# Changing a minibinder against a carboxypeptidase-like regulatory domain-containing protein

The target is a carboxypeptidase-like regulatory domain-containing protein from Flavobacteriaceae.

Target sequence: MKKLTLIFSLLFTGLLFSQQQGSVVGTILDKEMNNEPLLFANVQLKNTSKSIQTNFHGNFEIHDIKAGDYTLVVSYLGYETLEIPISIEEKKTTQVLSELESKKISLEDIASLQRSSEKDVDITATVDQSSRK

Starting binder sequence: SLSEDQITRIFHEAAREARRIVRRIAEEAKGAAIAAGDPPPAVYDSAPYRDKHKKLFIRLTLELYAERAREAQ

In silico complex, binder last:
Amino acid sequence: MKKLTLIFSLLFTGLLFSQQQGSVVGTILDKEMNNEPLLFANVQLKNTSKSIQTNFHGNFEIHDIKAGDYTLVVSYLGYETLEIPISIEEKKTTQVLSELESKKISLEDIASLQRSSEKDVDITATVDQSSRK
Amino acid sequence: SLSEDQITRIFHEAAREARRIVRRIAEEAKGAAIAAGDPPPAVYDSAPYRDKHKKLFIRLTLELYAERAREAQ
Repeated sequence: MKKLTLIFSLLFTGLLFSQQQGSVVGTILDKEMNNEPLLFANVQLKNTSKSIQTNFHGNFEIHDIKAGDYTLVVSYLGYETLEIPISIEEKKTTQVLSELESKKISLEDIASLQRSSEKDVDITATVDQSSRK
Repeated sequence: SLSEDQITRIFHEAAREARRIVRRIAEEAKGAAIAAGDPPPAVYDSAPYRDKHKKLFIRLTLELYAERAREAQ
């Protein structure tokens, strides 16, 4: 009889923990490509550790966000970074639909990719010399 | 040498091709799992392909850039 009371207490504690939190979900589109879904875009709540990438459908979900006002930072290599002000309400899901604009790519951007690729290979070489073509 | 417009096109061509290749790999893995009687990978689970996509995108960008730069000589 006392065991049933303990089980209810544990379940009730879990419910209290989720009361002050909400979620954001959304879709990021590629403005340059007829608004096709943009997969692998980085989505971060500014000034938090919460981040995710968009999936194969350009969708993202961030859960367990304390209610309050935030800024989503959406970035993707070769696109202009977008900042989206949002409000998170307790037990609600905020919906976002936004487009990223491509930016012009300079020769310095290519040089930066070359340095990044060589740095990744160098890091791999200190641990493992194999790399994929 | 290549113009900024040509470099921009190369970058986005490589990005599209990297996305296409990674999507094809994920679709093939799903089909193979179904054929084996295994549960298919979740449709929204792109995390296993994140690093593959990044490396492929960088490689394709650099390869296409080098190829087009040689052709412009």

All structures and all effects of sequence changes described here are computed predictions, not measurements.

## 1. R59K

Binder Arg59, in helix 3, has no stable contact with the target. Changing it to lysine leaves predicted affinity about the same, so the starting design remains the parent sequence. Lysine finds no lasting partner either, and keeping the positive charge probably makes this a mild substitution.

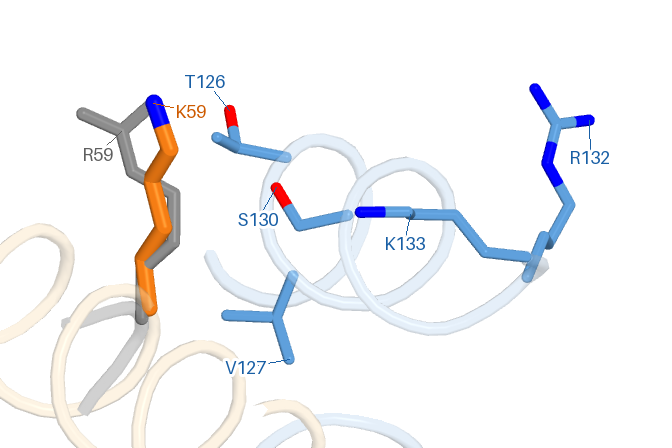
R59K, with the old side chain in gray, the new one in orange and target residues, including Arg132 and Lys133, in blue. The close-ups each come from a single predicted structure, whose polar contacts are dashed; some don't hold up in repeat predictions, and the text doesn't count them.

## 2. D5K

In helix 1, binder Asp5 forms a salt bridge with target Lys104. The variant with the charge reversed scores level with the parent sequence and is not kept. Lys5 loses the bridge, while binder Arg16 gains one with target Glu36. Either the new pair compensates or the old one contributes little, as is common for salt bridges exposed to water.

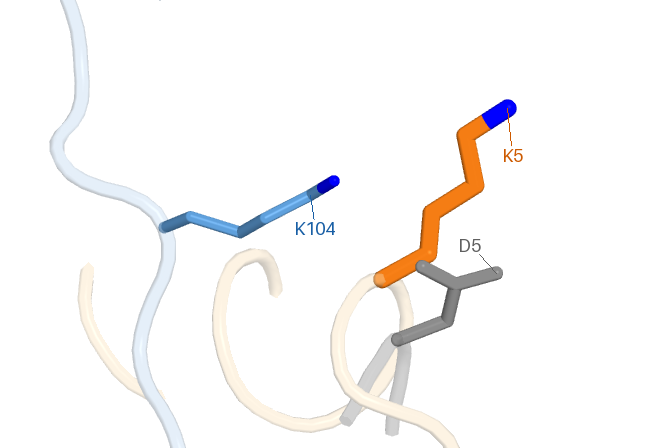
D5K beside target Lys104.

## 3. V22G

Binder Val22, in helix 1, rests against target Phe40 and Phe56. Removing its side chain is expected neither to help nor to hurt, and valine stays. Gly22 only grazes Phe56, and packing against target Tyr76 passes from binder His53 to Phe57. The valine seems dispensable in this setting.

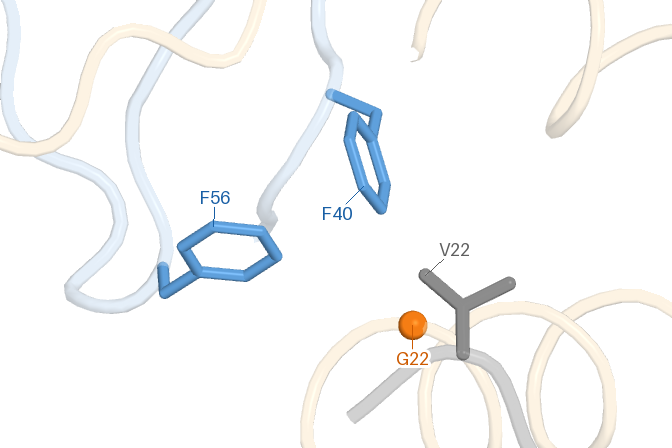
V22G with target Phe40 and Phe56.

## 4. H12M/R50A

Binder His12, in helix 1, touches target Tyr79 and Ser102, while Arg50, in binder helix 3, lies against target Gln53. Predicted affinity hardly moves, and neither change is retained.

Met12 keeps the histidine's partners and adds target Glu32, whereas Ala50 scarcely reaches Gln53. Both changes may be tolerated, although a gain at one position could hide a loss at the other.

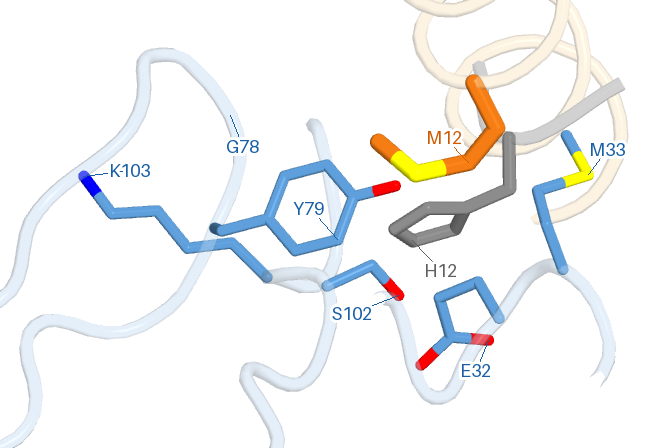
H12M among target Glu32, Met33, Tyr79 and Ser102.

## 5. Y65F

Binder Tyr65, in helix 3, sits against target Leu107 and Ile110. With phenylalanine here, predicted affinity rises, and this variant becomes the parent sequence.

Phe65 touches the same residues, and new contacts appear between binder Arg50 and target Phe40 and between binder Lys55 and target Ile123. Phenylalanine is tyrosine without the hydroxyl, so a likely explanation is that these aliphatic target side chains prefer a wholly nonpolar ring.

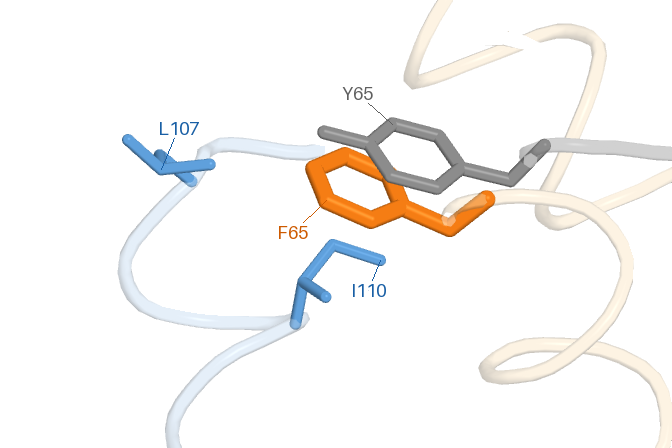
Y65F next to target Leu107 and Ile110.

## 6. R23F/K52L

Binder Arg23, in helix 1, leans on target Phe56 and hydrogen-bonds to its backbone. Lys52, in binder helix 3, only brushes target Ile123. Together the changes are expected to reduce affinity, so the parent sequence stands.

Phe23 still touches Phe56 but cannot supply the hydrogen bond, and Leu52 has no lasting partner. Binder Arg19 also loses its salt bridge to target Glu36. This variant alone cannot show which change is responsible.

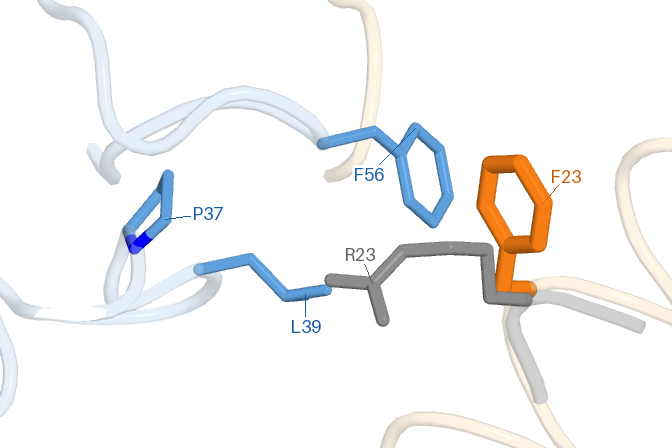
R23F with target Pro37, Leu39 and Phe56.

## 7. R19K/R24E

Both changes lie in helix 1. Binder Arg19 forms a salt bridge with target Glu36, touches Leu39 and hydrogen-bonds to Tyr76, while binder Arg24 makes no stable target contact. The variant scores below the parent sequence and is dropped.

Lys19 preserves the Glu36 and Leu39 contacts but loses the bond to Tyr76. Arginine's broad guanidinium group may serve several partners better than lysine's amine, though the charge reversal at position 24 could also matter.

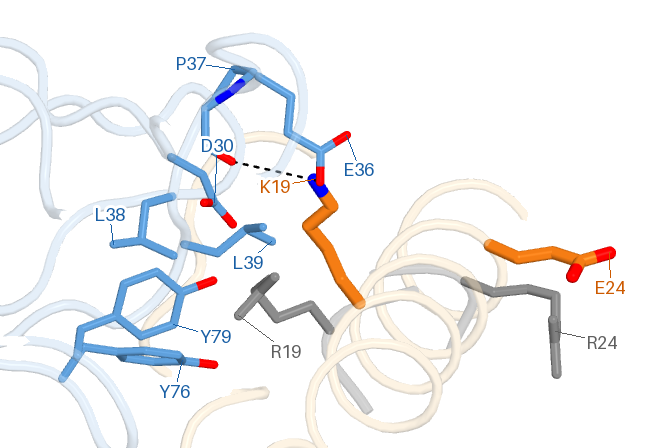
R19K/R24E with target residues including Glu36, Leu39 and Tyr76.

## 8. I7W

Binder Ile7, early in helix 1, nestles against target Ile105, Leu107 and Ile110. The tryptophan variant is less likely to bind, by the model, and is set aside.

Trp7 keeps Leu107 and Ile110 but loses Ile105. Binder Phe11 also parts from target Leu113, and binder Phe65 from target Leu107. The bulky indole probably crowds a hydrophobic cluster that isoleucine fits well.

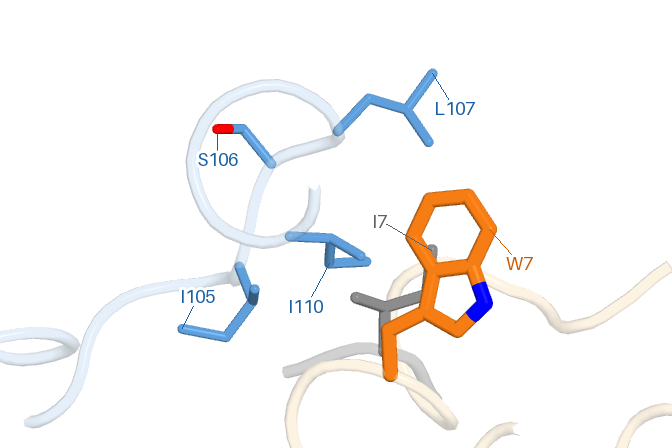
I7W among target Ile105, Ser106, Leu107 and Ile110.

## 9. R23F

Binder Arg23, which contacts target Phe56 and hydrogen-bonds to its backbone, now changes alone. This is expected to enhance affinity, and R23F joins Y65F in the parent sequence.

Phe23 lies against target Phe56 and His57, and this aromatic packing plausibly outweighs the lost bond. Binder Arg50 gains a hydrogen bond to the backbone of target Gln53, and binder Phe11 trades target Gly78 for Ile110. In hindsight, the decline in variant 6 points to K52L, at least when paired with Phe23.

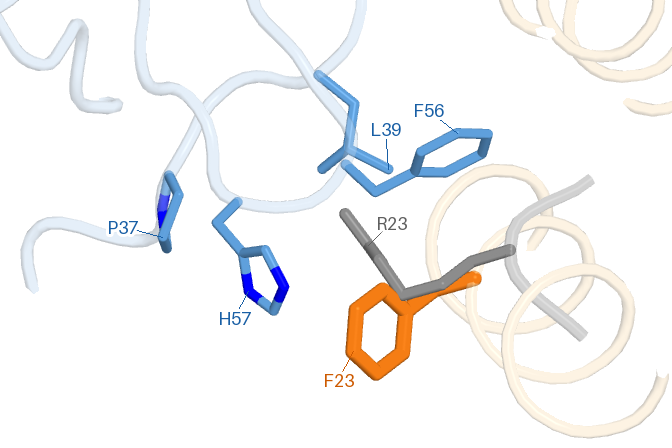
R23F with target Pro37, Leu39, Phe56 and His57.

## 10. A26Y/R50M

Binder Ala26, in helix 1, touches target Phe56. Binder Arg50 bonds to the backbone of target Gln53 and rests on Asn55. Predicted affinity falls sharply, and the pair is discarded.

The binder shifts on the target, with Tyr26 against Phe56 and Met50 against target Phe40 and Gln53. Methionine cannot replace the arginine's hydrogen bond, and binder Phe23 loses target His57. Either change could be driving the rearrangement.

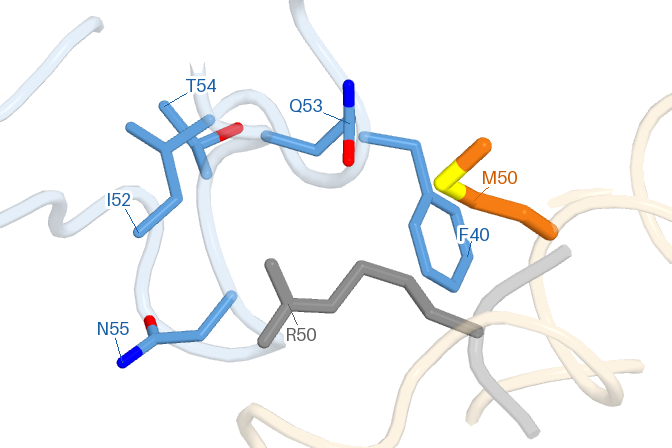
R50M near target Phe40, Gln53 and Asn55.

## 11. R59K

Binder Arg59 still has no regular target partner in the current parent sequence. Lysine again makes no appreciable difference to predicted affinity and is not adopted. It forms no stable contact itself. The salt bridge from binder Arg16 to target Glu36 disappears, suggesting that this pairing is not critical.

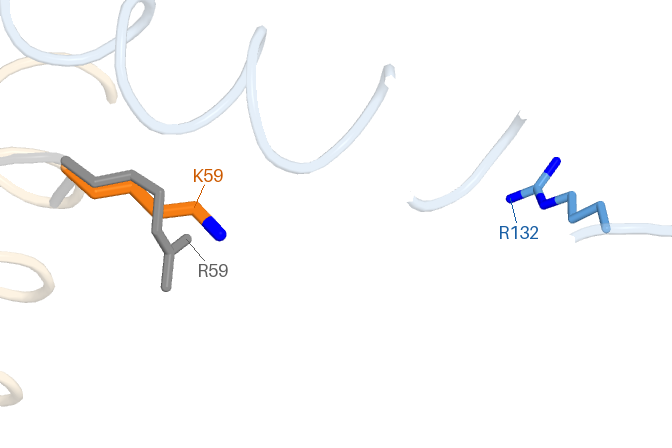
R59K with target Arg132.

## 12. A26Y

Here tyrosine alone replaces binder Ala26, the small neighbor of target Phe56. The change is expected to hurt, so alanine stays.

Tyr26 still touches Phe56, but the binder moves, and its Phe11 swaps target Ile110 for Gly78. The larger ring may not fit among its present neighbors without displacing the binder. The penalty is smaller than in variant 10, which suggests that R50M adds harm there.

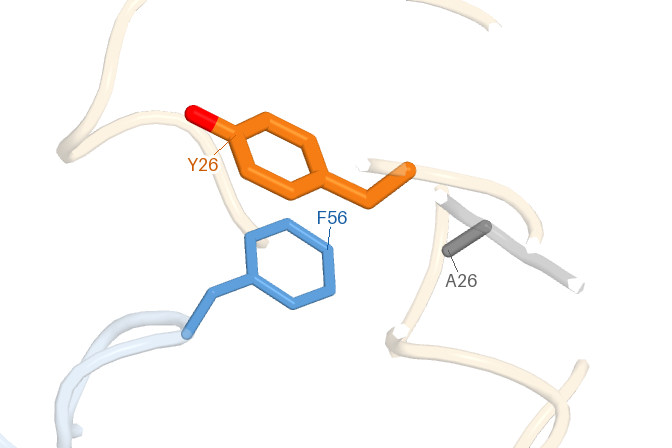
A26Y beside target Phe56.

## 13. R50M/H53M

In helix 3, binder Arg50 contacts target Asn55 and the Gln53 backbone, while binder His53 lies against target Phe40 and Phe56. With methionine at both positions, the variant scores below the parent sequence and is not carried forward.

Met50 touches Phe40 and Gln53 without the hydrogen bond, and Met53 holds only Phe40. Binder Arg19 also loses its bond to target Tyr76. These losses may explain the decline, but neither change is isolated.

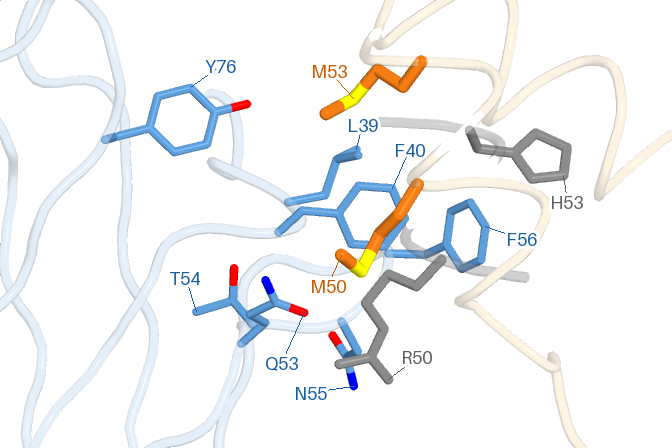
R50M/H53M with target residues including Phe40, Gln53, Phe56 and Tyr76.

## 14. R19K/F65D

Binder Arg19 now touches target Leu38 and Tyr76, hydrogen-bonding to the latter, and binder Phe65 covers target Leu107 and Ile110. By the model, this variant is far less likely to bind, and the parent sequence is unchanged.

The binder cannot be placed reliably, so there are no new contacts to interpret. Putting a charged aspartate against a nonpolar patch is probably costly, though R19K may contribute too.

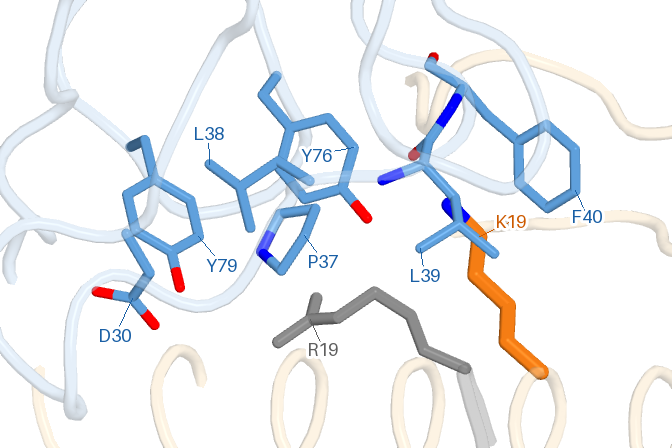
R19K, with the variant overlaid on the parent sequence's pose, near target Asp30, Leu38 and Tyr76.

## 15. A26Y/H53M

Binder Ala26 and His53 meet target Phe56 from helices 1 and 3, and His53 also touches target Phe40. Predicted affinity rises, and both changes enter the parent sequence.

Tyr26 contacts Phe56, Met53 contacts both rings, and binder Val22 regains Phe56. Since A26Y alone is unfavorable, flexible methionine may make room for tyrosine where the rigid histidine ring does not. H53M is never tested alone, however, so it could also account for the gain by itself.

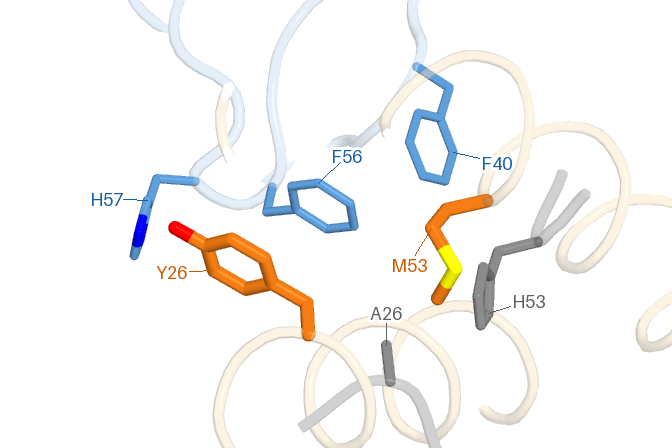
A26Y/H53M around target Phe40, Phe56 and His57.

## 16. E4F

Binder Glu4, near the start of helix 1, makes only glancing contact with target Lys104 and Ile105. The phenylalanine variant scores about even with the parent sequence, so glutamate remains. Phe4 settles against both residues and target Ser106, but these added contacts do not translate into a predicted benefit, perhaps because they lie at the interface's edge.

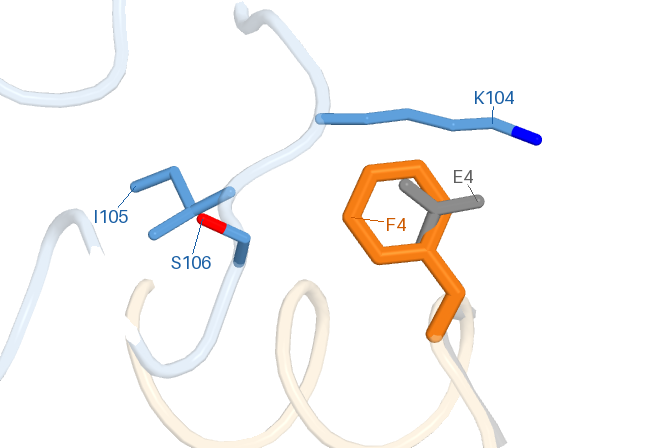
E4F alongside target Lys104, Ile105 and Ser106.

## 17. R50M

Binder Arg50 now rests against target Phe40 and Asn55. Methionine is expected to reduce affinity greatly, and arginine is kept.

Met50 touches Phe40 and Gln53 of the target. Farther away, binder Phe11, Arg19 and Val22 lose, respectively, packing with target Ile110, the hydrogen bond to Tyr76 and packing with Phe56. Because alanine is tolerated in variant 4, loss of charge alone is an incomplete explanation. Methionine may encourage a poorer arrangement, or arginine may matter more in the later parent sequences.

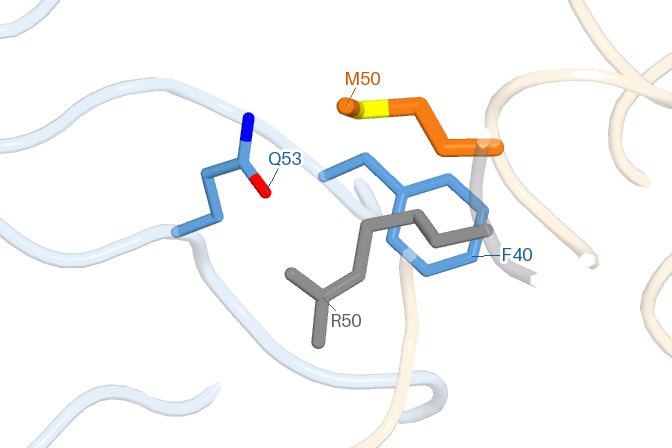
R50M, with the parent binder overlaid on the new pose, near target Phe40 and Gln53.

## The final design and what the target favors

The best design is variant 15, which carries R23F/A26Y/H53M/Y65F. It scores far above the starting design, and its interface is predicted with confidence.

Final binder sequence: SLSEDQITRIFHEAAREARRIVFRIYEEAKGAAIAAGDPPPAVYDSAPYRDKMKKLFIRLTLELFAERAREAQ

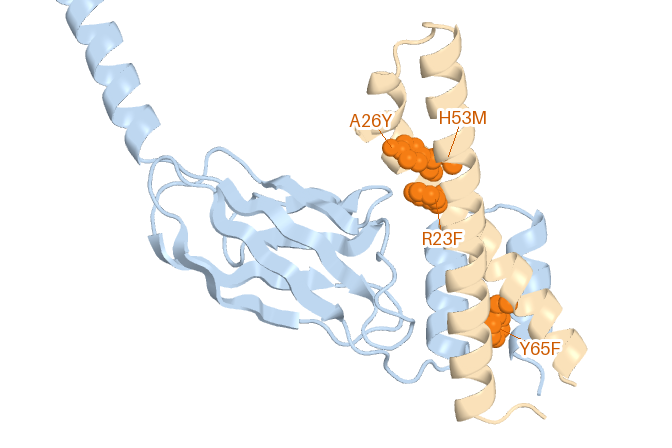
The final complex, with the target in pale blue, the binder in pale orange and side chains that differ from the start as orange spheres.

The predictions favor well-fitted nonpolar side chains on two target patches. Target Ile105, Leu107, Ile110 and Leu113 are covered by binder Ile7, Phe11, Ile58, Leu62 and Phe65, with a moderately sized aliphatic residue preferred at 7 and a ring without a hydroxyl at 65. Around target Phe40, Phe56 and His57, the favored binder residues are Phe23 and the combination of Tyr26 with Met53.

The predictions also support keeping binder Arg50, against target Phe40 and Asn55, and probably binder Arg19, which pairs with target Asp30 and hydrogen-bonds to Tyr76 but is never changed alone. The changes tried at binder positions 4, 5, 22 and 59 make little predicted difference.

The model disfavors tryptophan at 7, methionine at 50 and tyrosine at 26 while His53 remains. On the evidence of paired changes, leucine at 52 and aspartate at 65 are also best avoided.